Researcher: The target is bacterial ribonuclease HII: MSLKAEKVKQQTRPSFDEEKILWGLGIDYVLGIDEVGRGAFAGPIFAASVVFPKNFKSSFLREVNDSKLLKARRREYLSEKIKESALFFSISNVGINLINKYGIGYANKMAFRKVIAETISELKGRHFVLVDGFHVKFIRGIGLKNQKAIIKGDRKSLSIAAASILAKVERDKLMRKLSREYPYYGFGRNKGYGTKKHQEAIREFGLTKLHRSSFNLSWLGK

The starting minibinder is: MTNVEQFAQEVDLDDPDVRAFVDDMRRDLASELGLDGSQPAVGPYAGQNLAEWSQERILDLAFLLFPETPEAVEDMLDLFEQWKDEQ

In silico complex, binder last:
Amino acid sequence: MSLKAEKVKQQTRPSFDEEKILWGLGIDYVLGIDEVGRGAFAGPIFAASVVFPKNFKSSFLREVNDSKLLKARRREYLSEKIKESALFFSISNVGINLINKYGIGYANKMAFRKVIAETISELKGRHFVLVDGFHVKFIRGIGLKNQKAIIKGDRKSLSIAAASILAKVERDKLMRKLSREYPYYGFGRNKGYGTKKHQEAIREFGLTKLHRSSFNLSWLGK
Amino acid sequence: MTNVEQFAQEVDLDDPDVRAFVDDMRRDLASELGLDGSQPAVGPYAGQNLAEWSQERILDLAFLLFPETPEAVEDMLDLFEQWKDEQ
């Protein structure tokens, strides 16, 4: 029996550990960047940027976690608290036309470029970007030495987790609105993701203009 | 005058630093467009091999996909200087 060295699985939540190091080095503005909607069959991809005040403290930060782990009403509450507390935030999206023309990889990085560019335009000073997953090259004013890509960054950085919450709340609002215009696809619940019921709706009613043709969905519809 | 022609009036396209900068853009564009096999490639560039493209053609694509301001040549020159500082 091999029971020794069994690791205790530690539940971690995001912190300001990365941000505190950067603030201590004289960085004026630490941007937390994340996207939502990359894997959906339908709808745009969203990204957000969040900048907290240096050494920001508030009790609501204990509740900030991966946006997918939060109930919708809690997520909306936290979104409002983040917007009230941030020095600046930006939310943007890249639509189905560009996703279909250039692919999801470009669309994701374009959404990141848009929110980063808006943030550095509005906040003058020394910037550093904490981005979920991967670097974004060729951004004026933000070279690779001023970025850190963090794997599962929304579980590690409060700034990234906050961006994840803002992006998800806004994308979910859009998908609920679109479910009223396209009632047979379940967008209100599935948010455009490829659940079994969404796939069945595509087979019965076909693809719509909201569907990402670049995802090779044509075999499902007519 | 095209953006590439204007850019070429400000830098020497045969300069090793310019060649390396364009090669870095070539690799990043291939990755972003899915031409390196990281995801399905779509749209007008599906099936293209960017390694076969000239420097000028890579710059044309970069001008289309990266800068979003009317000062596109100035933006690209700034990106080149920034890129050099990081090497």
């Amino acid at each position: 029996m091999s029971l020794k060295a069994e690791k205790v699985k530690q539940q971690t939540r995001p912190s300001f550990d990365e941000e505190k190091i950067l603030w201590g080095l004289g960085i004026d503005y630490v941007l937390g960047i994340d996207e939502v909607g990359r894997g959906a069959f339908a709808g745009p991809i969203f990204a957000a940027s969040v900048v907290f005040p240096k050494n920001f403290k508030s009790s609501f930060l204990r509740e900030v976690n991966d946006s997918k782990l939060l109930k919708a009403r809690r997520r909306e509450y936290l979104s409002e608290k983040i917007k009230e507390s941030a020095l600046f935030f930006s939310i943007s999206n890249v639509g189905i036309n560009l996703i279909n023309k250039y692919g999801i990889g470009y669309a994701n990085k374009m959404a990141f470029r848009k929110v980063i560019a808006e943030t550095i335009s509005e906040l003058k000073g020394r910037h550093f970007v904490l981005v979920d997953g991967f670097h974004v090259k060729f951004i004026r004013g933000i070279g690779l030495k001023n970025q850190k890509a963090i794997i599962k960054g929304d579980r590690k950085s409060l700034s990234i987790a906050a961006a994840s919450i803002l992006a998800k709340v806004e994308r979910d609002k859009l998908m609920r609105k679109l479910s009223r215009e396209y009632p047979y696809y379940g967008f209100g619940r599935n948010k455009g993701y490829g659940t079994k019921k969404h796939q069945e709706a595509i087979r019965e009613f076909g693809l719509t203009k909201l569907h990402r043709s670049s995802f090779n969905l044509s075999w499902l519809g007519k | 005058m095209t953006n590439v022609e204007q850019f070429a009036q400000e830098v020497d396209l045969d300069d090793p630093d310019v060649r390396a900068f364009v090669d870095d853009m070539r690799r990043d564009l291939a990755s972003e467009l899915g031409l390196d096999g990281s995801q399905p490639a779509v749209g007008p560039y599906a099936g293209q091999n960017l390694a076969e493209w000239s420097q000028e053609r890579i710059l044309d694509l970069a001008f289309l996909l990266f800068p979003e301001t009317p000062e596109a040549v100035e933006d690209m020159l700034d990106l080149f200087e920034q890129w050099k500082d990081e090497q």

All structures and binding effects here are predicted, not measured.

Round one changes binder Leu64 to Trp, Asp78 to Gln, Gln82 to Thr and Trp83 to Glu. Leu64 and Trp83 graze target Tyr102 and Phe138 respectively, Asp78 pairs with target Arg140, and Gln82 hydrogen-bonds to the target backbone at Ile139 and Gly141. Is the variant predicted to bind more strongly?

Modeller: No, far more weakly, with no reliable placement. Losing polar contacts from the binder's fourth helix may contribute, but no single mutation can be blamed.

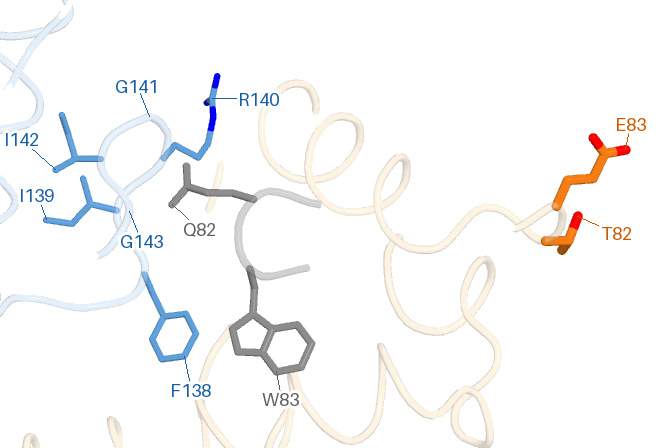
Gln82 to Thr and Trp83 to Glu, overlaid on the earlier pose near target Phe138 to Gly143, with old side chains gray, new ones orange and target residues blue. The close-ups each come from a single predicted structure, whose polar contacts are dashed; the text goes by what most predictions agree on, which may be fewer bonds.

Researcher: Next come Gln39 to Glu and Leu64 to Glu. Gln39, in a loop, hydrogen-bonds to target Gly105's backbone, while Leu64 brushes target Tyr102. How does recognition change?

Modeller: It is predicted to improve, making this the best design so far, and both mutations carry forward. Glu39 forms a salt bridge with target Arg38, and Glu64 hydrogen-bonds to Tyr102. Either new contact could explain the gain.

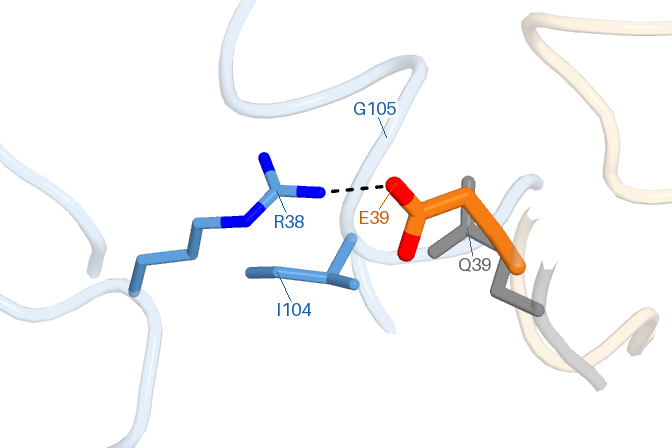
Gln39 to Glu beside target Arg38, Ile104 and Gly105.

Researcher: In the second helix, do Arg27 to Glu and Asp28 to Glu make the binder stickier? Arg27 has no steady partner; Asp28 lies against target Phe138 and pairs with target Lys137.

Modeller: No, it is predicted to be about equally sticky, and neither is kept. Glu27 stays free, and Glu28 switches its salt bridge to target Lys109. Glu64 gains one with target Lys101, but two packing contacts disappear, so the changes may cancel.

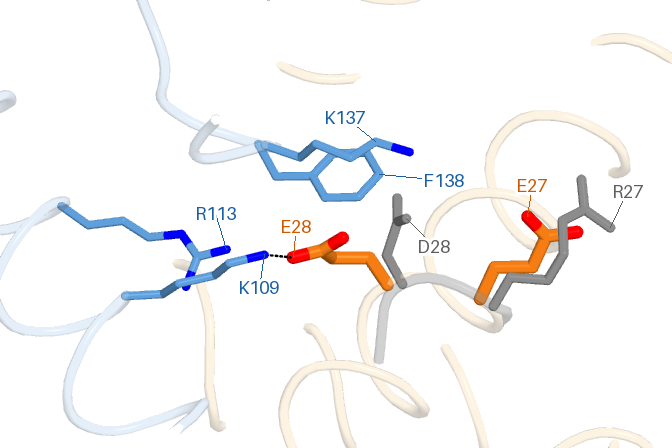
Asp28 to Glu and Arg27 to Glu near target Lys109, Arg113 and Lys137.

Researcher: Do Thr2 to Ser and Val42 to Thr strengthen binding? Thr2 makes no lasting contact, and loop residue Val42 rests against target Tyr102 and Ser214.

Modeller: No, predicted binding is weaker. Ser2 stays free, while Thr42 hydrogen-bonds to target Asn100's backbone but leaves Tyr102. That may be a poor trade here, though it is not tested alone.

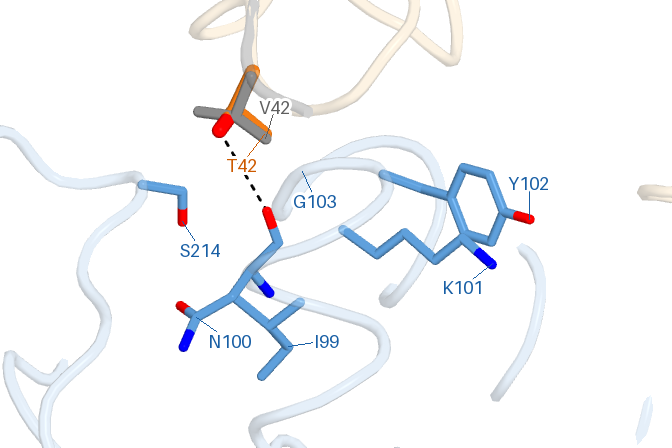
Val42 to Thr near target Asn100, Tyr102 and Ser214.

Researcher: How do Pro40 to Ser, Gly43 to Lys, Leu65 to Trp and Leu79 to Trp alter recognition? The first two only skim the target. Leu65 nestles against target Tyr102 and Tyr106, and Leu79 against target Phe138, Ile139 and Arg140.

Modeller: Predicted recognition worsens sharply, and no convincing complex emerges. Tryptophan may be too bulky for the two leucine sites, although the loop changes could also matter.

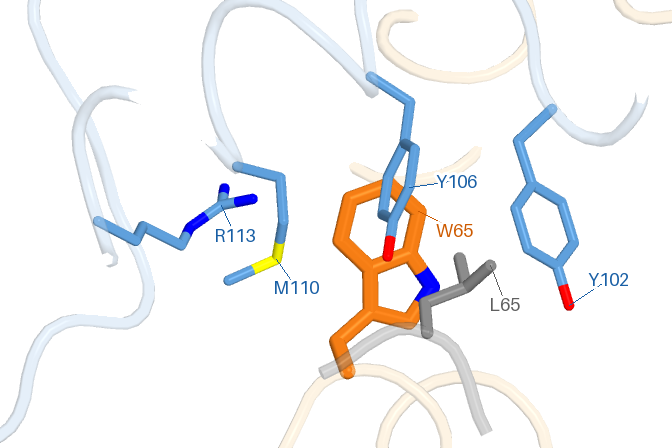
Leu65 to Trp, overlaid on the earlier pose beside target Tyr102 and Tyr106.

Researcher: Is it stickier with Glu32 to Lys and Phe66 to Tyr? Glu32 pairs with target Arg113 and touches target Tyr106 and Lys109. Phe66 leans on Arg113 and target Phe138.

Modeller: No, it is expected to be far less sticky. Lys32 puts a positive charge near Arg113, whose side chain is also positive, so repulsion is a likely contributor. Tyr66 makes a backbone hydrogen bond with Arg113, but the binder shifts and Leu65 loses its hydrogen bond to Tyr106.

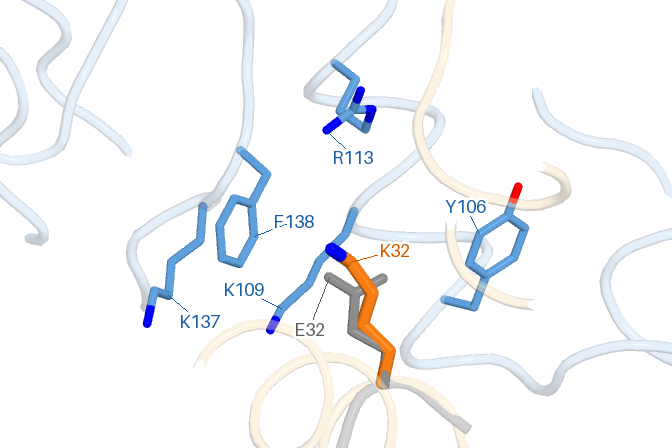
Glu32 to Lys near target Tyr106, Lys109 and Arg113.

Researcher: Next are Glu39 to Gln and Glu86 to Leu. Glu39 pairs with target Arg38; Glu86, in the fourth helix, hydrogen-bonds to target Leu144's backbone. Is binding stronger?

Modeller: No, it is predicted to be much weaker. Gln39 regains its bond to target Gly105 but lacks the salt bridge. Leu86 touches target Leu144 and Lys145, yet its side chain cannot hydrogen-bond. Both losses plausibly count.

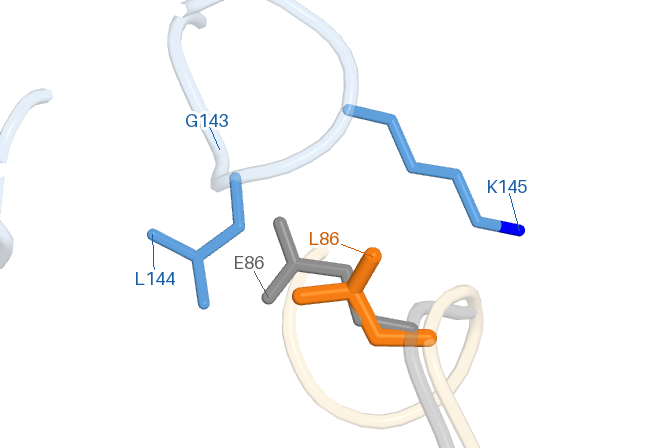
Glu86 to Leu beside target Gly143, Leu144 and Lys145.

Researcher: What do Met25 to Phe, Glu39 to Asp, Gly43 to Ser and Phe66 to Tyr do to recognition? Met25 and Phe66 touch target Phe138, Glu39 pairs with target Arg38, and Gly43 grazes target Asn100 and Lys101.

Modeller: It worsens in the prediction. Phe25 and Tyr66 still touch Phe138, Asp39 keeps the salt bridge, and Ser43 has no steady partner. Tyr66 even hydrogen-bonds to target Arg113, so the contacts don't explain the decline.

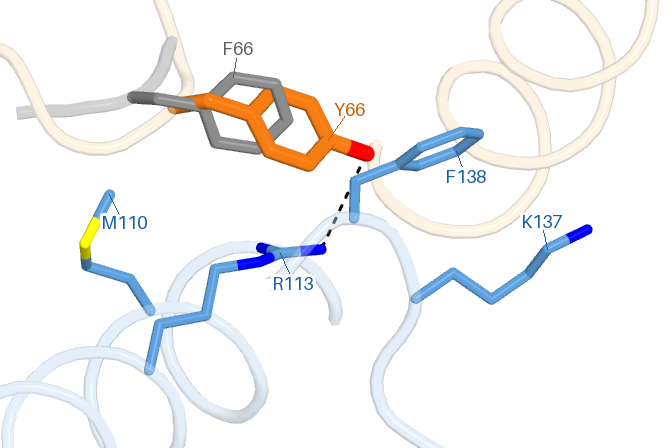
Phe66 to Tyr near target Met110, Arg113 and Phe138.

Researcher: Do Asp28 to Gln and Leu65 to Lys make it stickier? Asp28 pairs with target Lys137, and third-helix Leu65 sits against target Tyr102 and Tyr106, with a backbone hydrogen bond to the latter.

Modeller: No, far less sticky, as modelled. Gln28 loses the salt bridge. Lys65 hydrogen-bonds to Tyr102 instead of Tyr106. Removing an acid beside lysines and placing a charge between aromatic rings could both be costly.

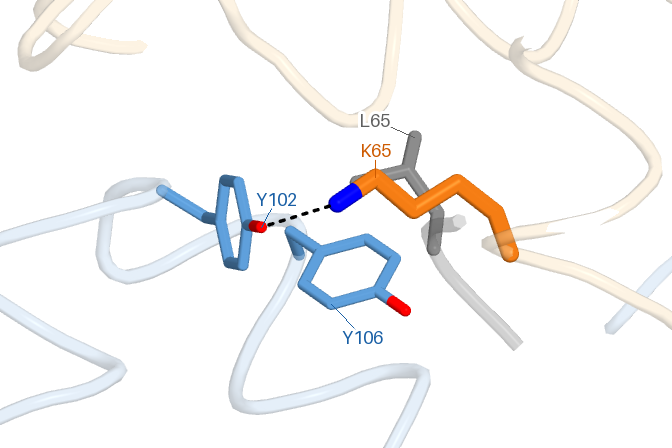
Leu65 to Lys beside target Tyr102 and Tyr106.

Researcher: Does binding strengthen with Leu29 to Tyr, Glu39 to Ser, Pro44 to Phe and Glu64 to Arg? In that order, the old residues touch target Phe138, pair with Arg38, brush Lys101 and hydrogen-bond to Tyr102.

Modeller: No, predicted binding is far weaker, and the binder's position is uncertain. Removing two acids and adding arginine probably suits this basic surface poorly, though the larger aromatics may contribute.

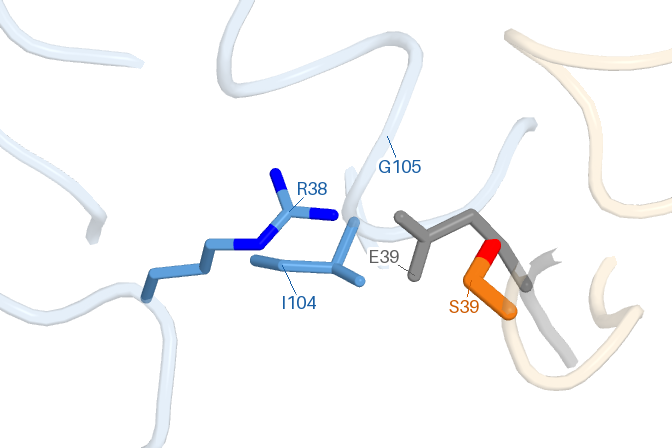
Glu39 to Ser near target Arg38, Ile104 and Gly105.

Researcher: How about recognition with Asp28 to Glu, Val42 to Thr, Pro44 to Glu and Glu64 to Leu? Asp28 pairs with target Lys137, Val42 and Glu64 contact target Tyr102, and Pro44 skims target Lys101.

Modeller: It is predicted to be essentially unchanged, so none is kept. Glu28 pairs with target Lys109 instead, and Glu44 gains a salt bridge and backbone hydrogen bond with Lys101. These may offset Thr42 leaving Tyr102 and Leu64 only grazing it.

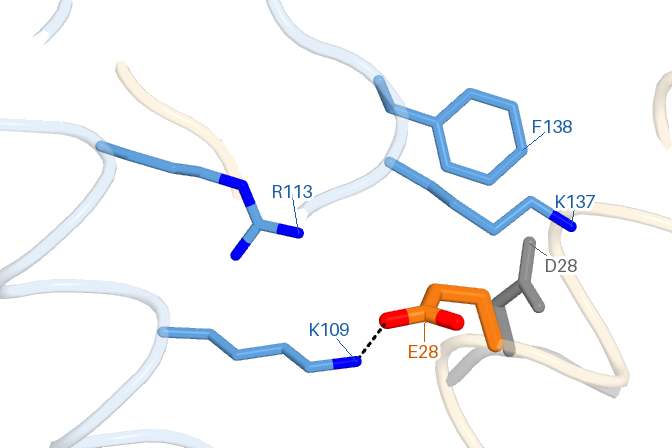
Asp28 to Glu among target Lys109, Arg113, Lys137 and Phe138.

Researcher: Do Leu79 to Asn and Glu86 to Arg add stickiness? Leu79 covers target Phe138 to Arg140, and Glu86 bonds to target Leu144's backbone.

Modeller: No, predicted stickiness falls steeply. Asn79 scarcely reaches Phe138, Arg86 finds no stable partner, and binder Met25 also loses Phe138. The fourth helix seems to lose both a hydrophobic anchor and a hydrogen-bond acceptor.

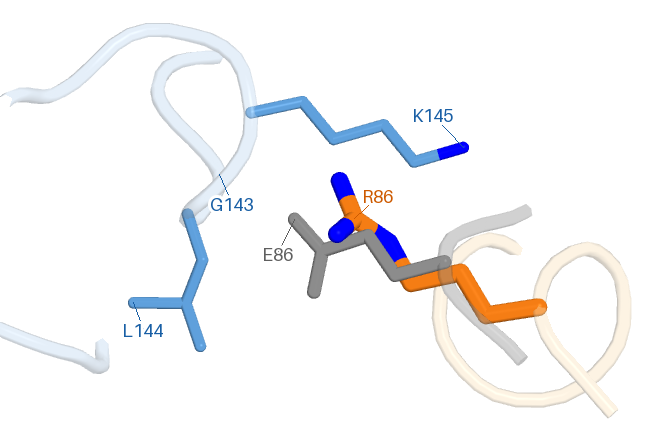
Glu86 to Arg near target Gly143, Leu144 and Lys145.

Researcher: Is binding stronger with Glu32 to Tyr and Asp78 to Trp? These acids pair with target Arg113 and Arg140 respectively.

Modeller: No, the prediction is far weaker binding. Tyr32 keeps the backbone hydrogen bond with target Tyr106, and Trp78 lies against target Arg140 and Gly141, but both salt bridges vanish. Aromatic contact apparently cannot replace this charge pairing.

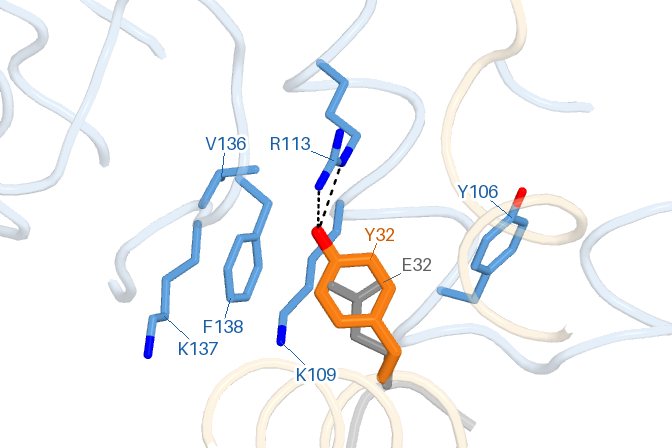
Glu32 to Tyr near target Tyr106, Lys109 and Arg113.

Researcher: How do Asp28 to Gln, Leu33 to Ala, Phe66 to Trp and Glu86 to Asn affect recognition? Their current partners include target Lys137, Tyr102, Phe138 and Leu144, respectively.

Modeller: Modelled recognition is much worse, with no trustworthy arrangement. Two acids are neutralised and two hydrophobic side chains resized, any of which might be responsible.

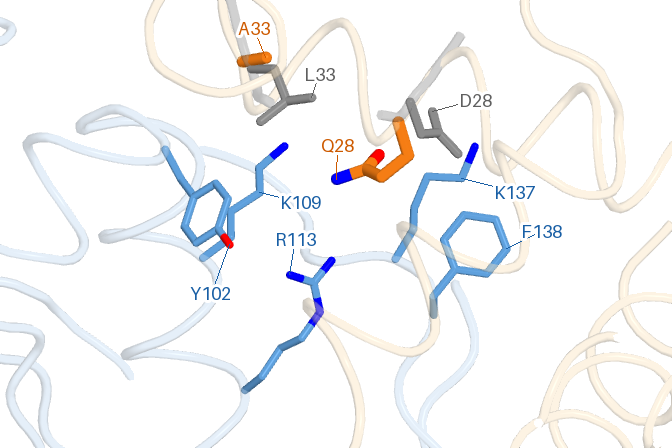
Asp28 to Gln and Leu33 to Ala near target Tyr102, Lys137 and Phe138.

Researcher: Do Leu33 to Phe, Phe66 to Asn, Leu79 to Val and Gln82 to Arg make it stickier? Leu33 touches target Tyr102, Phe66 and Leu79 flank target Phe138, and Gln82 bonds to the target backbone at Ile139 and Gly141.

Modeller: No, it is computed to be far less sticky. Phe33 adds contact with target Tyr106, but Asn66 disengages, Val79 loses Ile139, and Arg82 lies along the target loop without those hydrogen bonds. Binder Asp78 also loses its salt bridge with target Arg140. The losses probably outweigh the gain.

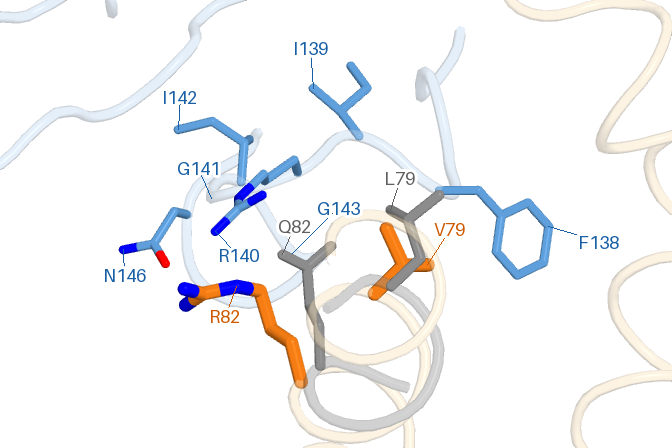
Gln82 to Arg and Leu79 to Val along target Phe138 to Gly143.

Researcher: Is binding stronger with Asp14 to Ser, Asp28 to Glu, Gln55 to Pro and Glu71 to Asn? Only Asp28 steadily contacts the target, at Lys137 and Phe138.

Modeller: Yes, it is predicted to be stronger, and all four are kept. The longer Glu28 pairs with both target Lys109 and Arg113, while the others remain out of contact. That double bridge may help, but Glu28 reaches only Lys109 in two earlier variants that show no gain, so the other mutations may matter indirectly.

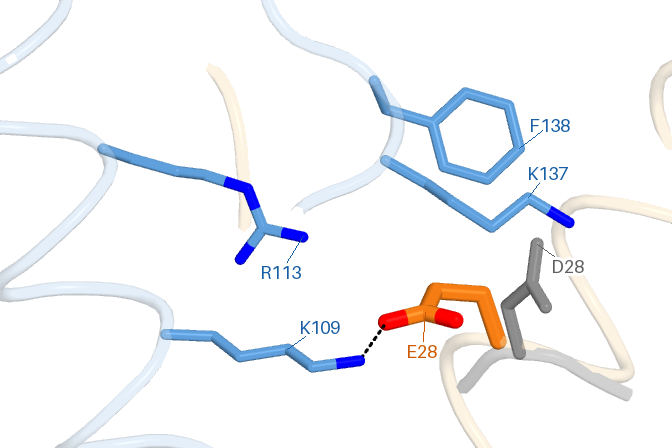
Asp28 to Glu with target Lys109, Arg113, Lys137 and Phe138.

Researcher: Which design is best overall?

Modeller: This last one, predicted to bind far better than the start, with a confidently modelled interface. It carries Ser14, Glu28, Glu39, Pro55, Glu64 and Asn71: MTNVEQFAQEVDLSDPDVRAFVDDMRRELASELGLDGSEPAVGPYAGQNLAEWSPERILDLAFELFPETPNAVEDMLDLFEQWKDEQ

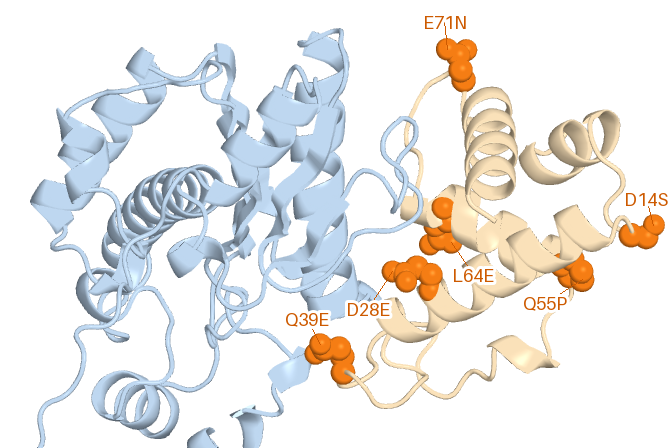
The final complex, with the target pale blue, the binder pale orange and side chains that differ from the start as orange spheres.

Researcher: What does this target want from a binder?

Modeller: The predictions favor acids facing its basic residues: binder Asp24 at Lys137, Glu28 at Lys109 and Arg113, Glu32 at Arg113, Glu39 at Arg38, and Asp75 and Asp78 at Arg140.

They also favor hydrophobic side chains around two aromatic sites. Binder Phe21, Met25, Phe66 and Leu79 surround target Phe138, while Leu33, Val42, Tyr45 and Leu65 meet target Tyr102, with Leu65 also reaching Tyr106. Glu64 adds a hydrogen bond to Tyr102, though it appears replaceable when other contacts are gained. Binder Gln82 and Glu86 supply polar groups for the target backbone at Ile139, Gly141 and Leu144.

The predictions argue against neutralising or reversing the salt-bridging acids, making the hydrophobic anchors polar, or crowding the interface with tryptophan. Since every round combines mutations, these patterns are firmer than the verdict on any single residue.